Q: A phenylalanine sits on a loop at this site, within reach of the binder's helices. The target is [CysO sulfur-carrier protein]-S-L-cysteine hydrolase from Candidatus Hakubella thermalkaliphila, and the design is a 72-residue minibinder.

Target: MLRIRPEHIKQIIEHARREHPLECCGFLVGKDNEALKVYEMSNVDKSRTTYLMDPREQLQVYKQMEKDGTEIVGIYHSHPHSEAFPSPTDLRKVFYEDVYYLIVSLSDWDRPTVRVFKLIDSKIKEEEMVEIG

Starting design: MTKKQLKKRKKKFEKQLKKKTKRMKKLGLKNAKPYEDFYKNVKKKEVTTEEELYKLLLAMQLFAQKYPDDNQ

Predicted starting complex, target first:
């Protein structure tokens, strides 16, 4: 299960709303399945249906993780127009495999949905998200 | 980042590529061969500077876009 603070979920939703109708993306960084910090990343695809986190920004996050003794716990992205569930494209583009994938859907703008998955060996396993703090 | 930290991060990418290549071969996916060739090339390279790590990350992401792992 992924442990995350309500303020970080709010930050992710606000990021998704700001980038609408384009997909947003970012890192969840922390330790032991707990997200301690959200890094909002630029989507270099600038696409409504795909995302690719900026590699230079990823490098800066790696540098900060080395300083903080933290690791990538998860990756998030938004679906501006579809449900919070991995698309075939999402499965094809899995780069980080041993992390949580958090998907925000804005298909209902006023009531965003957030779901969390593990995407291992081309299998989708929905995971629980526990709000802490 | 120190040279030790850079090598550690590169090794994580190598392991990730090796695992993905192995899975694609097991599943008979058409891009398994390109992935194997890419993995072998990455394994040979040294990464001792942040610029080299950036170039590796960019190459891996561009490669994944060109060679999806799902066909058939």
């Amino acid at each position: 299960m992924l442990r995350i603070r309500p303020e970080h979920i709010k930050q992710i939703i606000e990021h998704a709303r700001r980038e609408h109708p384009l997909e947003c993306c970012g890192f969840l960084v922390g330790k032991d399945n707990e997200a301690l910090k959200v890094y909002e990343m630029s989507n270099v695809d600038k696409s409504r249906t795909t995302y690719l986190m900026d590699p230079r920004e990823q490098l800066q996050v790696y540098k900060q993780m080395e300083k903080d003794g933290t690791e990538i716990v998860g990756i998030y992205h938004s679906h501006p127009h579809s449900e919070a569930f991995p698309s075939p494209t999402d499965l094809r583009k899995v780069f980080y495999e041993d992390v949580y994938y958090l998907i925000v859907s804005l298909s209902d703008w006023d009531r965003p949905t957030v779901r969390v998955f593990k995407l291992i060996d081309s299998k989708i396993k929905e995971e629980e998200m526990v709000e802490i703090g | 980042m120190t040279k030790k930290q850079l090598k550690k991060r590169k090794k994580k990418f190598e392991k990730q590529l090796k695992k993905k290549t192995k899975r694609m071969k097991k599943l008979g996916l058409k891009n398994a061969k390109p992935y194997e060739d890419f993995y072998k090339n990455v394994k040979k390279k040294e990464v001792t500077t942040e610029e080299e790590l950036y170039k590796l990350l960019l190459a891996m992401q561009l490669f994944a876009q060109k060679y999806p792992d799902d066909n058939q």

How do they meet?

A: That residue, target Phe95, touches the binder's Phe13 on helix 1 and Leu57 and Met60 on helix 3. Elsewhere, binder Arg9, Glu50 and Asp70 form salt bridges with target Glu66, Lys63 and Arg92, respectively. All structures and binding effects here are computed predictions, not laboratory measurements.

Q: What does p.Arg9Lys/p.Glu50Asp/p.Leu58Phe do to the binder?

A: Predicted affinity decreases sharply. The charges that pair with target Glu66 and Lys63 are preserved, yet the binder can no longer be placed reliably. No single substitution can be blamed.

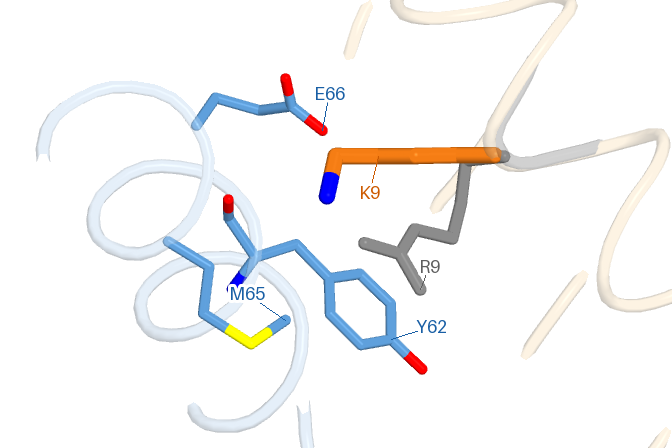
Binder p.Arg9Lys, overlaid on the earlier pose near target Tyr62, Met65 and Glu66, with the old side chain gray, the new orange and target residues blue. Only one of the repeated predictions is pictured each time, with dashes for its possible hydrogen bonds; the text counts only contacts that most of the models share.

Q: And reversing a charge with p.Lys22Glu?

A: Computed binding is essentially unchanged. Neither side chain makes lasting contact with the target from this spot on helix 1, and Lys22 stays.

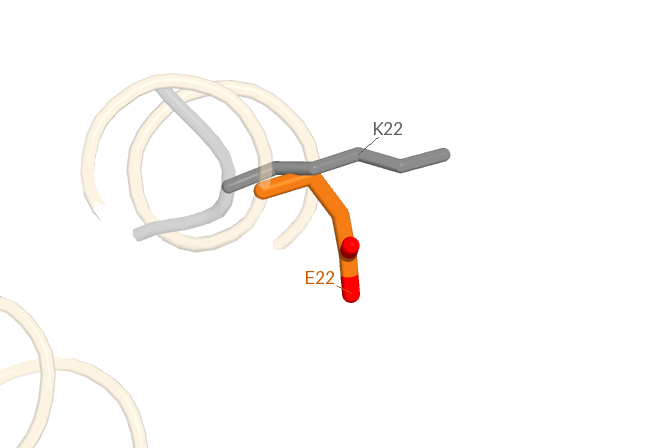
Binder p.Lys22Glu, with no target residue near enough to draw.

Q: What about p.Ala64Ile, on helix 3?

A: Predicted affinity increases. Alanine makes no stable contact, whereas isoleucine rests against target Lys93 and Phe95, probably burying more nonpolar surface. This becomes the best design so far.

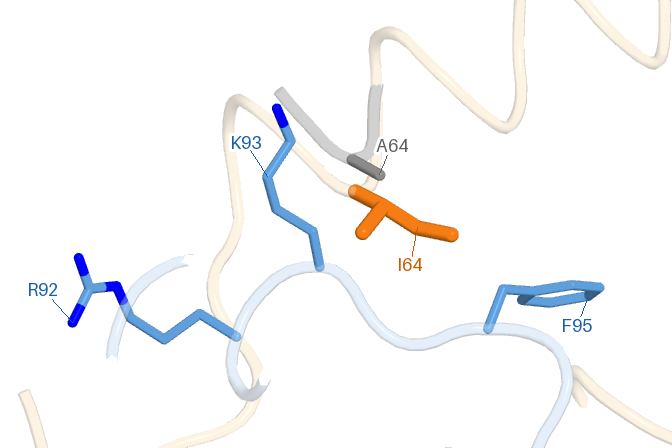
Binder p.Ala64Ile beside target Arg92, Lys93 and Phe95.

Q: From there, how does p.Thr49Asp/p.Ile64Ala/p.Asp70Pro fare?

A: Computed binding goes down steeply. The isoleucine's packing disappears, and proline in the binder's tail cannot keep the salt bridge to target Arg92. Both losses plausibly matter, while position 49 stays out of contact.

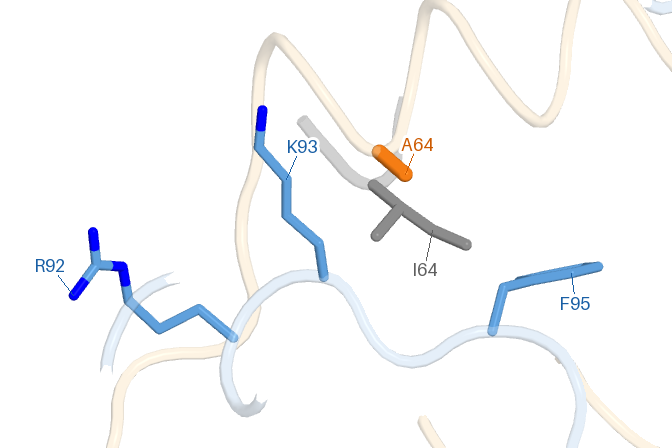
Binder p.Ile64Ala beside target Arg92, Lys93 and Phe95.

Q: What happens with p.Arg9Gln/p.Phe13Leu/p.Glu50Asp?

A: There is a large decrease in predicted affinity. Glutamine trades the salt bridge with target Glu66 for a hydrogen bond, and leucine reaches target Phe95 but no longer Tyr62. Aspartate still pairs with target Lys63, so the visible losses lie on helix 1.

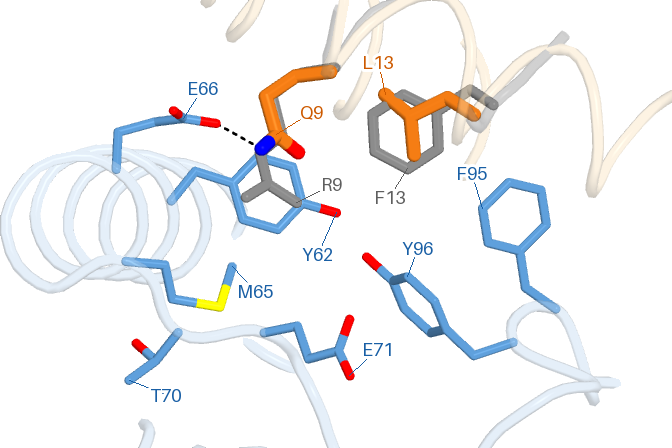
Binder p.Arg9Gln/p.Phe13Leu among target residues including Tyr62, Glu66 and Phe95.

Q: And p.Leu53Ser alone?

A: Computed binding goes far down. Leucine on helix 3 lies against target Leu59, a contact the small, polar serine loses. The binder shifts, and helix 1 gives up packing against target Tyr62 and Glu66, suggesting that this leucine helps set the whole pose.

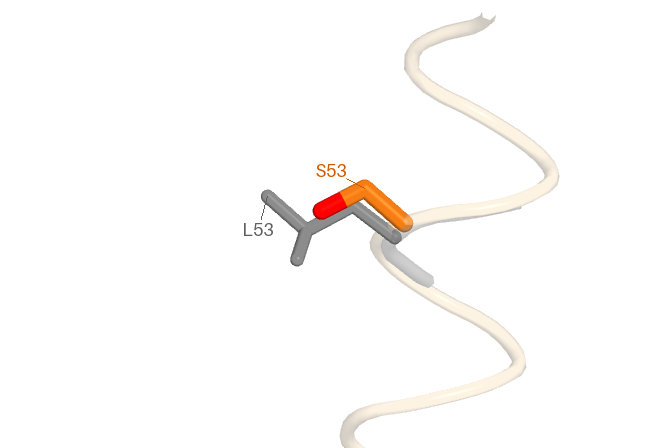
Binder p.Leu53Ser, with the old binder overlaid on the new pose and no target residue near enough to draw.

Q: What comes of p.Phe13Leu/p.Tyr54Leu/p.Leu62Ser?

A: Computed binding goes up, and all three substitutions carry forward. Leu13 keeps contact with target Phe95, Leu54 takes over tyrosine's place against target Pro55 and Arg56, and position 62 stays off the interface. Binder Gln16 gains hydrogen bonds to the target's Asp98 and Glu97 backbone, which may offset a lost salt bridge between binder Glu51 and target Arg56. The credit belongs to the set.

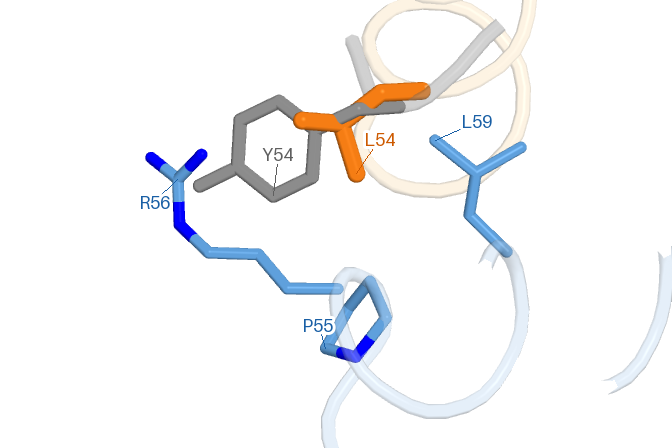
Binder p.Tyr54Leu beside target Pro55, Arg56 and Leu59.

Q: How does p.Arg23Gln/p.Gln61Ser compare with that?

A: Predicted affinity decreases. Position 23 exchanges a salt bridge with target Asp121 for a hydrogen bond to neighboring Ser122. Ser61 touches target Pro55 but loses glutamine's packing against target Leu52 and hydrogen bond to Gln58. Either exchange could be responsible.

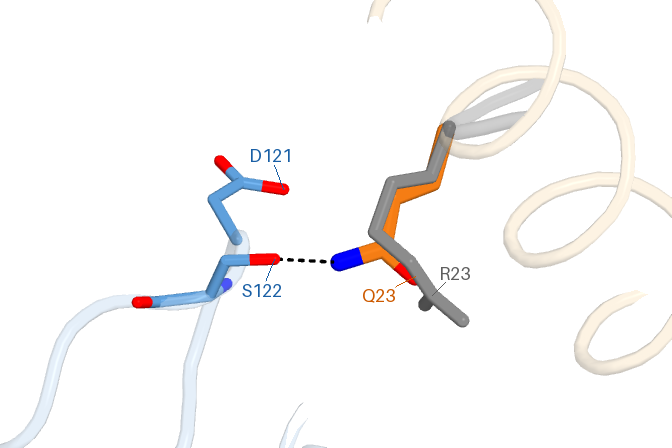
Binder p.Arg23Gln near target Asp121 and Ser122, with the old binder overlaid on the new pose.

Q: What about p.Gln61Leu/p.Asp70Glu?

A: It sends computed binding down sharply. Leucine touches target Leu52 and Pro55 but cannot hydrogen-bond to Gln58. Glutamate, despite keeping the charge, loses aspartate's contact with target Arg92.

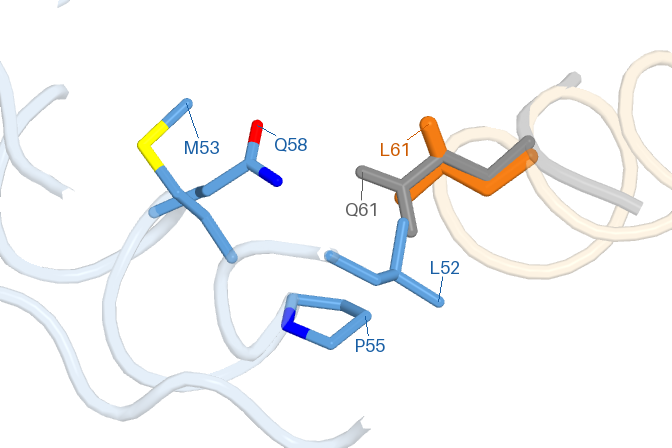
Binder p.Gln61Leu beside target Leu52, Met53, Pro55 and Gln58.

Q: And p.Leu54Asp?

A: Predicted affinity decreases greatly, and no dependable pose emerges. Leucine covers target Pro55 and Arg56. An acid might seem a natural partner for arginine, but this spot appears to need nonpolar bulk.

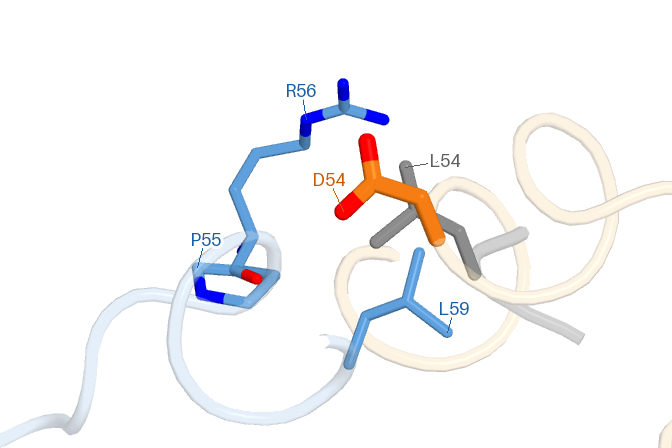
Binder p.Leu54Asp near target Pro55, Arg56 and Leu59.

Q: How does the variant p.Arg9Met/p.Glu50Tyr/p.Pro68Gln do?

A: Computed binding goes down a long way. Methionine and tyrosine still touch the target, but the salt bridges that Arg9 and Glu50 make with target Glu66, Glu71 and Lys63 are gone. A new hydrogen bond from Gln68 to target Arg92 apparently cannot compensate.

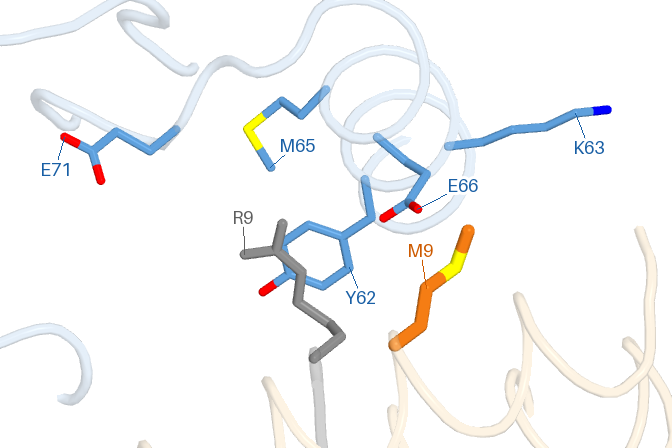
Binder p.Arg9Met among target residues including Tyr62, Lys63, Glu66 and Glu71.

Q: What of p.Glu50Ile/p.Leu54Phe/p.Gln61Ile?

A: Predicted affinity decreases steeply. These substitutions remove the groups that bond with target Lys63 and Gln58 and enlarge the side chain beside target Pro55. The pose is too uncertain to separate their effects.

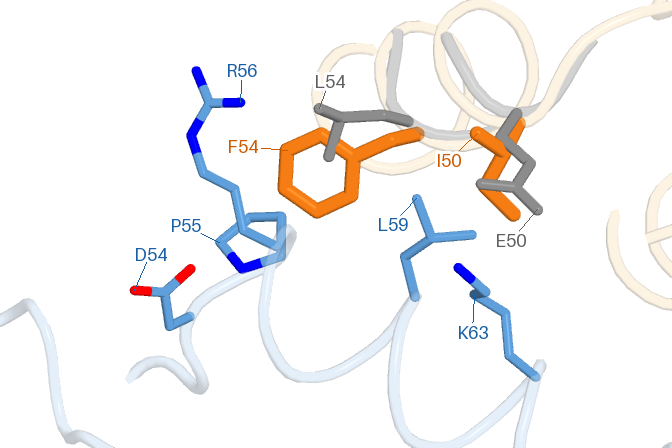
Binder p.Glu50Ile/p.Leu54Phe, overlaid on the earlier pose near target Pro55, Arg56, Leu59 and Lys63.

Q: And p.Glu50Arg by itself?

A: Computed binding goes far down, again without a trustworthy pose. Glutamate pairs with target Lys63, so arginine probably replaces attraction with repulsion.

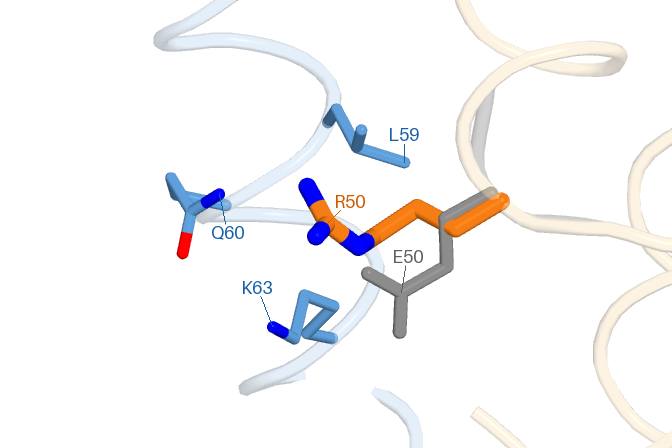
Binder p.Glu50Arg, overlaid on the earlier pose near target Leu59, Gln60 and Lys63.

Q: What does p.Arg9Tyr do?

A: It brings a large decrease in predicted affinity. Tyrosine still lies against target Tyr62 and adds a hydrogen bond to its backbone, but lacks the charge to pair with target Glu66 and Glu71, the likely cost.

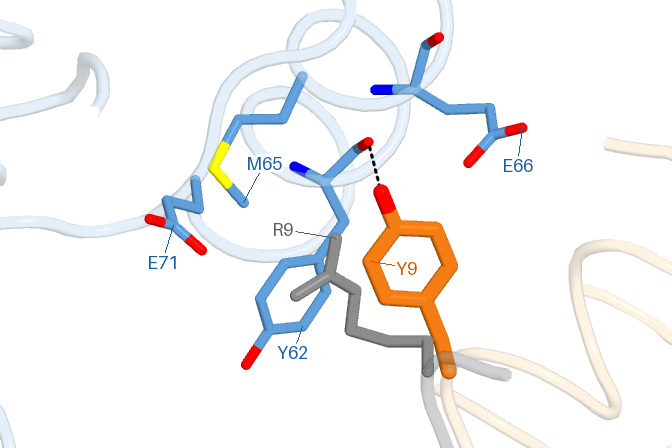
Binder p.Arg9Tyr beside target Tyr62, Met65, Glu66 and Glu71.

Q: And p.Arg9Lys alone?

A: Predicted affinity decreases, though less than with tyrosine. Lysine keeps the contact with target Tyr62 and the salt bridge to Glu66, but misses Glu71. Arginine's broad, charged tip seems better at spanning these acids.

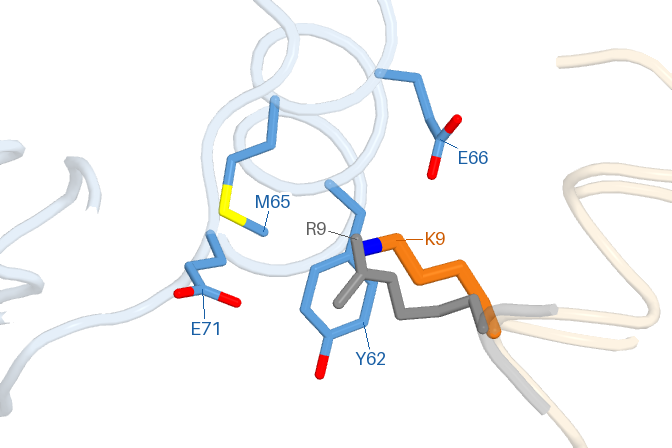
Binder p.Arg9Lys beside target Tyr62, Met65, Glu66 and Glu71.

Q: What follows from p.Lys20Ala/p.Gln61Leu?

A: Computed binding goes down sharply. Alanine loses lysine's hydrogen bond to the target's Val94 backbone and its salt bridge to Glu97. Leucine touches target Val44, Leu52 and Pro55, but again forfeits the bond to Gln58.

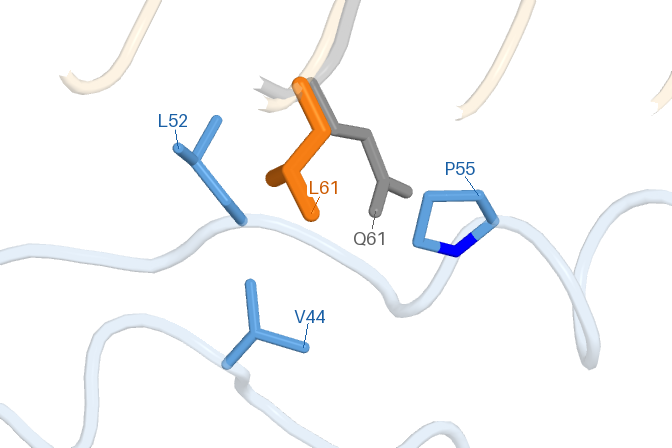
Binder p.Gln61Leu near target Val44, Leu52 and Pro55, with the old binder overlaid on the new pose.

Q: How about p.Met60Ile/p.Gln61Phe?

A: Predicted affinity increases, making this the best design so far. Isoleucine keeps methionine's contact with target Phe95. Phenylalanine gives up the hydrogen bond but nestles among target Leu52, Gln58, Phe95 and Tyr96, reaching aromatic rings that leucine and serine miss. That may explain the gain, although neither substitution appears alone.

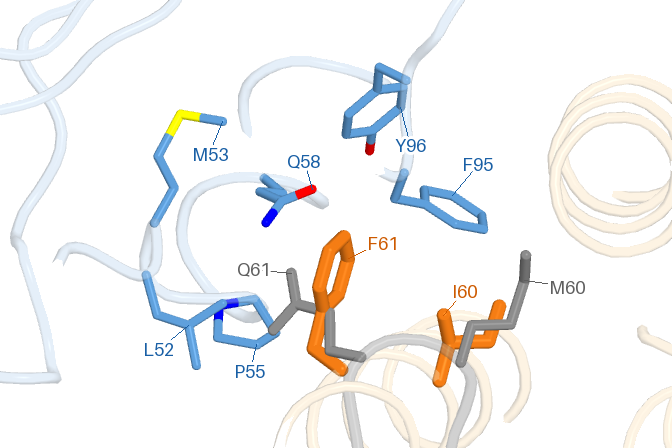
Binder p.Met60Ile/p.Gln61Phe among target residues including Leu52, Gln58, Phe95 and Tyr96.

Q: And p.Arg9Gln/p.Phe61Leu on that design?

A: Computed binding goes down steeply. Glutamine hydrogen-bonds to target Glu66 in place of arginine's salt bridges. Leucine only grazes target Leu52, Pro55 and Gln58, and falls short of the rings.

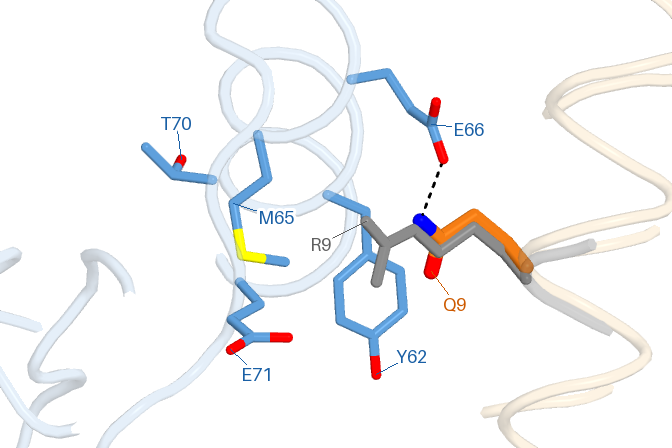
Binder p.Arg9Gln among target residues including Tyr62, Glu66 and Glu71.

Q: Which design is best overall?

A: The one carrying p.Phe13Leu/p.Tyr54Leu/p.Met60Ile/p.Gln61Phe/p.Leu62Ser/p.Ala64Ile. Its predicted affinity increases greatly over the start, and its interface is modelled with confidence.

Final design: MTKKQLKKRKKKLEKQLKKKTKRMKKLGLKNAKPYEDFYKNVKKKEVTTEEELLKLLLAIFSFIQKYPDDNQ

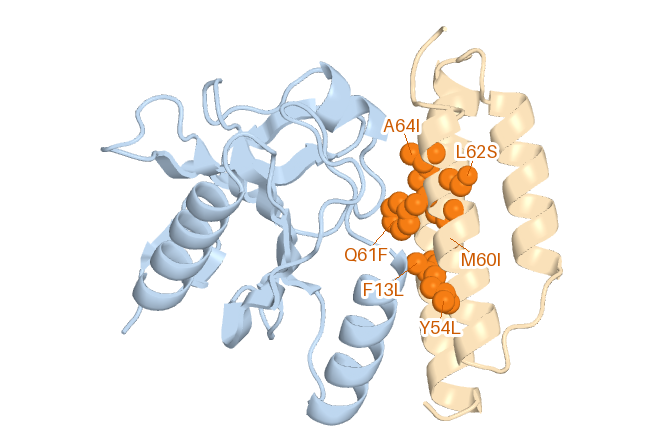
The whole final complex, with the target pale blue, the binder pale orange and side chains that differ from the start as orange spheres.

Q: So what does this target want from a binder?

A: The predictions favor a nonpolar cluster around target Phe95, made of binder Leu13, Ile60, an aromatic Phe61 and Ile64, though only Ile64's benefit is shown in isolation. Along helix 3, they favor leucines at 53, 54 and 57 against the target helix bearing Arg56, Leu59 and Tyr62.

Around that core, they favor matched charges: Arg9 for target Glu66 and Glu71, and Glu50 for target Lys63. Combined variants also suggest keeping Lys20 by the target's Val94 backbone, Arg23 near target Glu97 and Asp121, and Asp70 at target Arg92. They argue against serine at 53, aspartate at 54, a positive charge at 50 and replacing Arg9, even with lysine. Leucine at 61 looks unfavorable too, though it always comes with another substitution.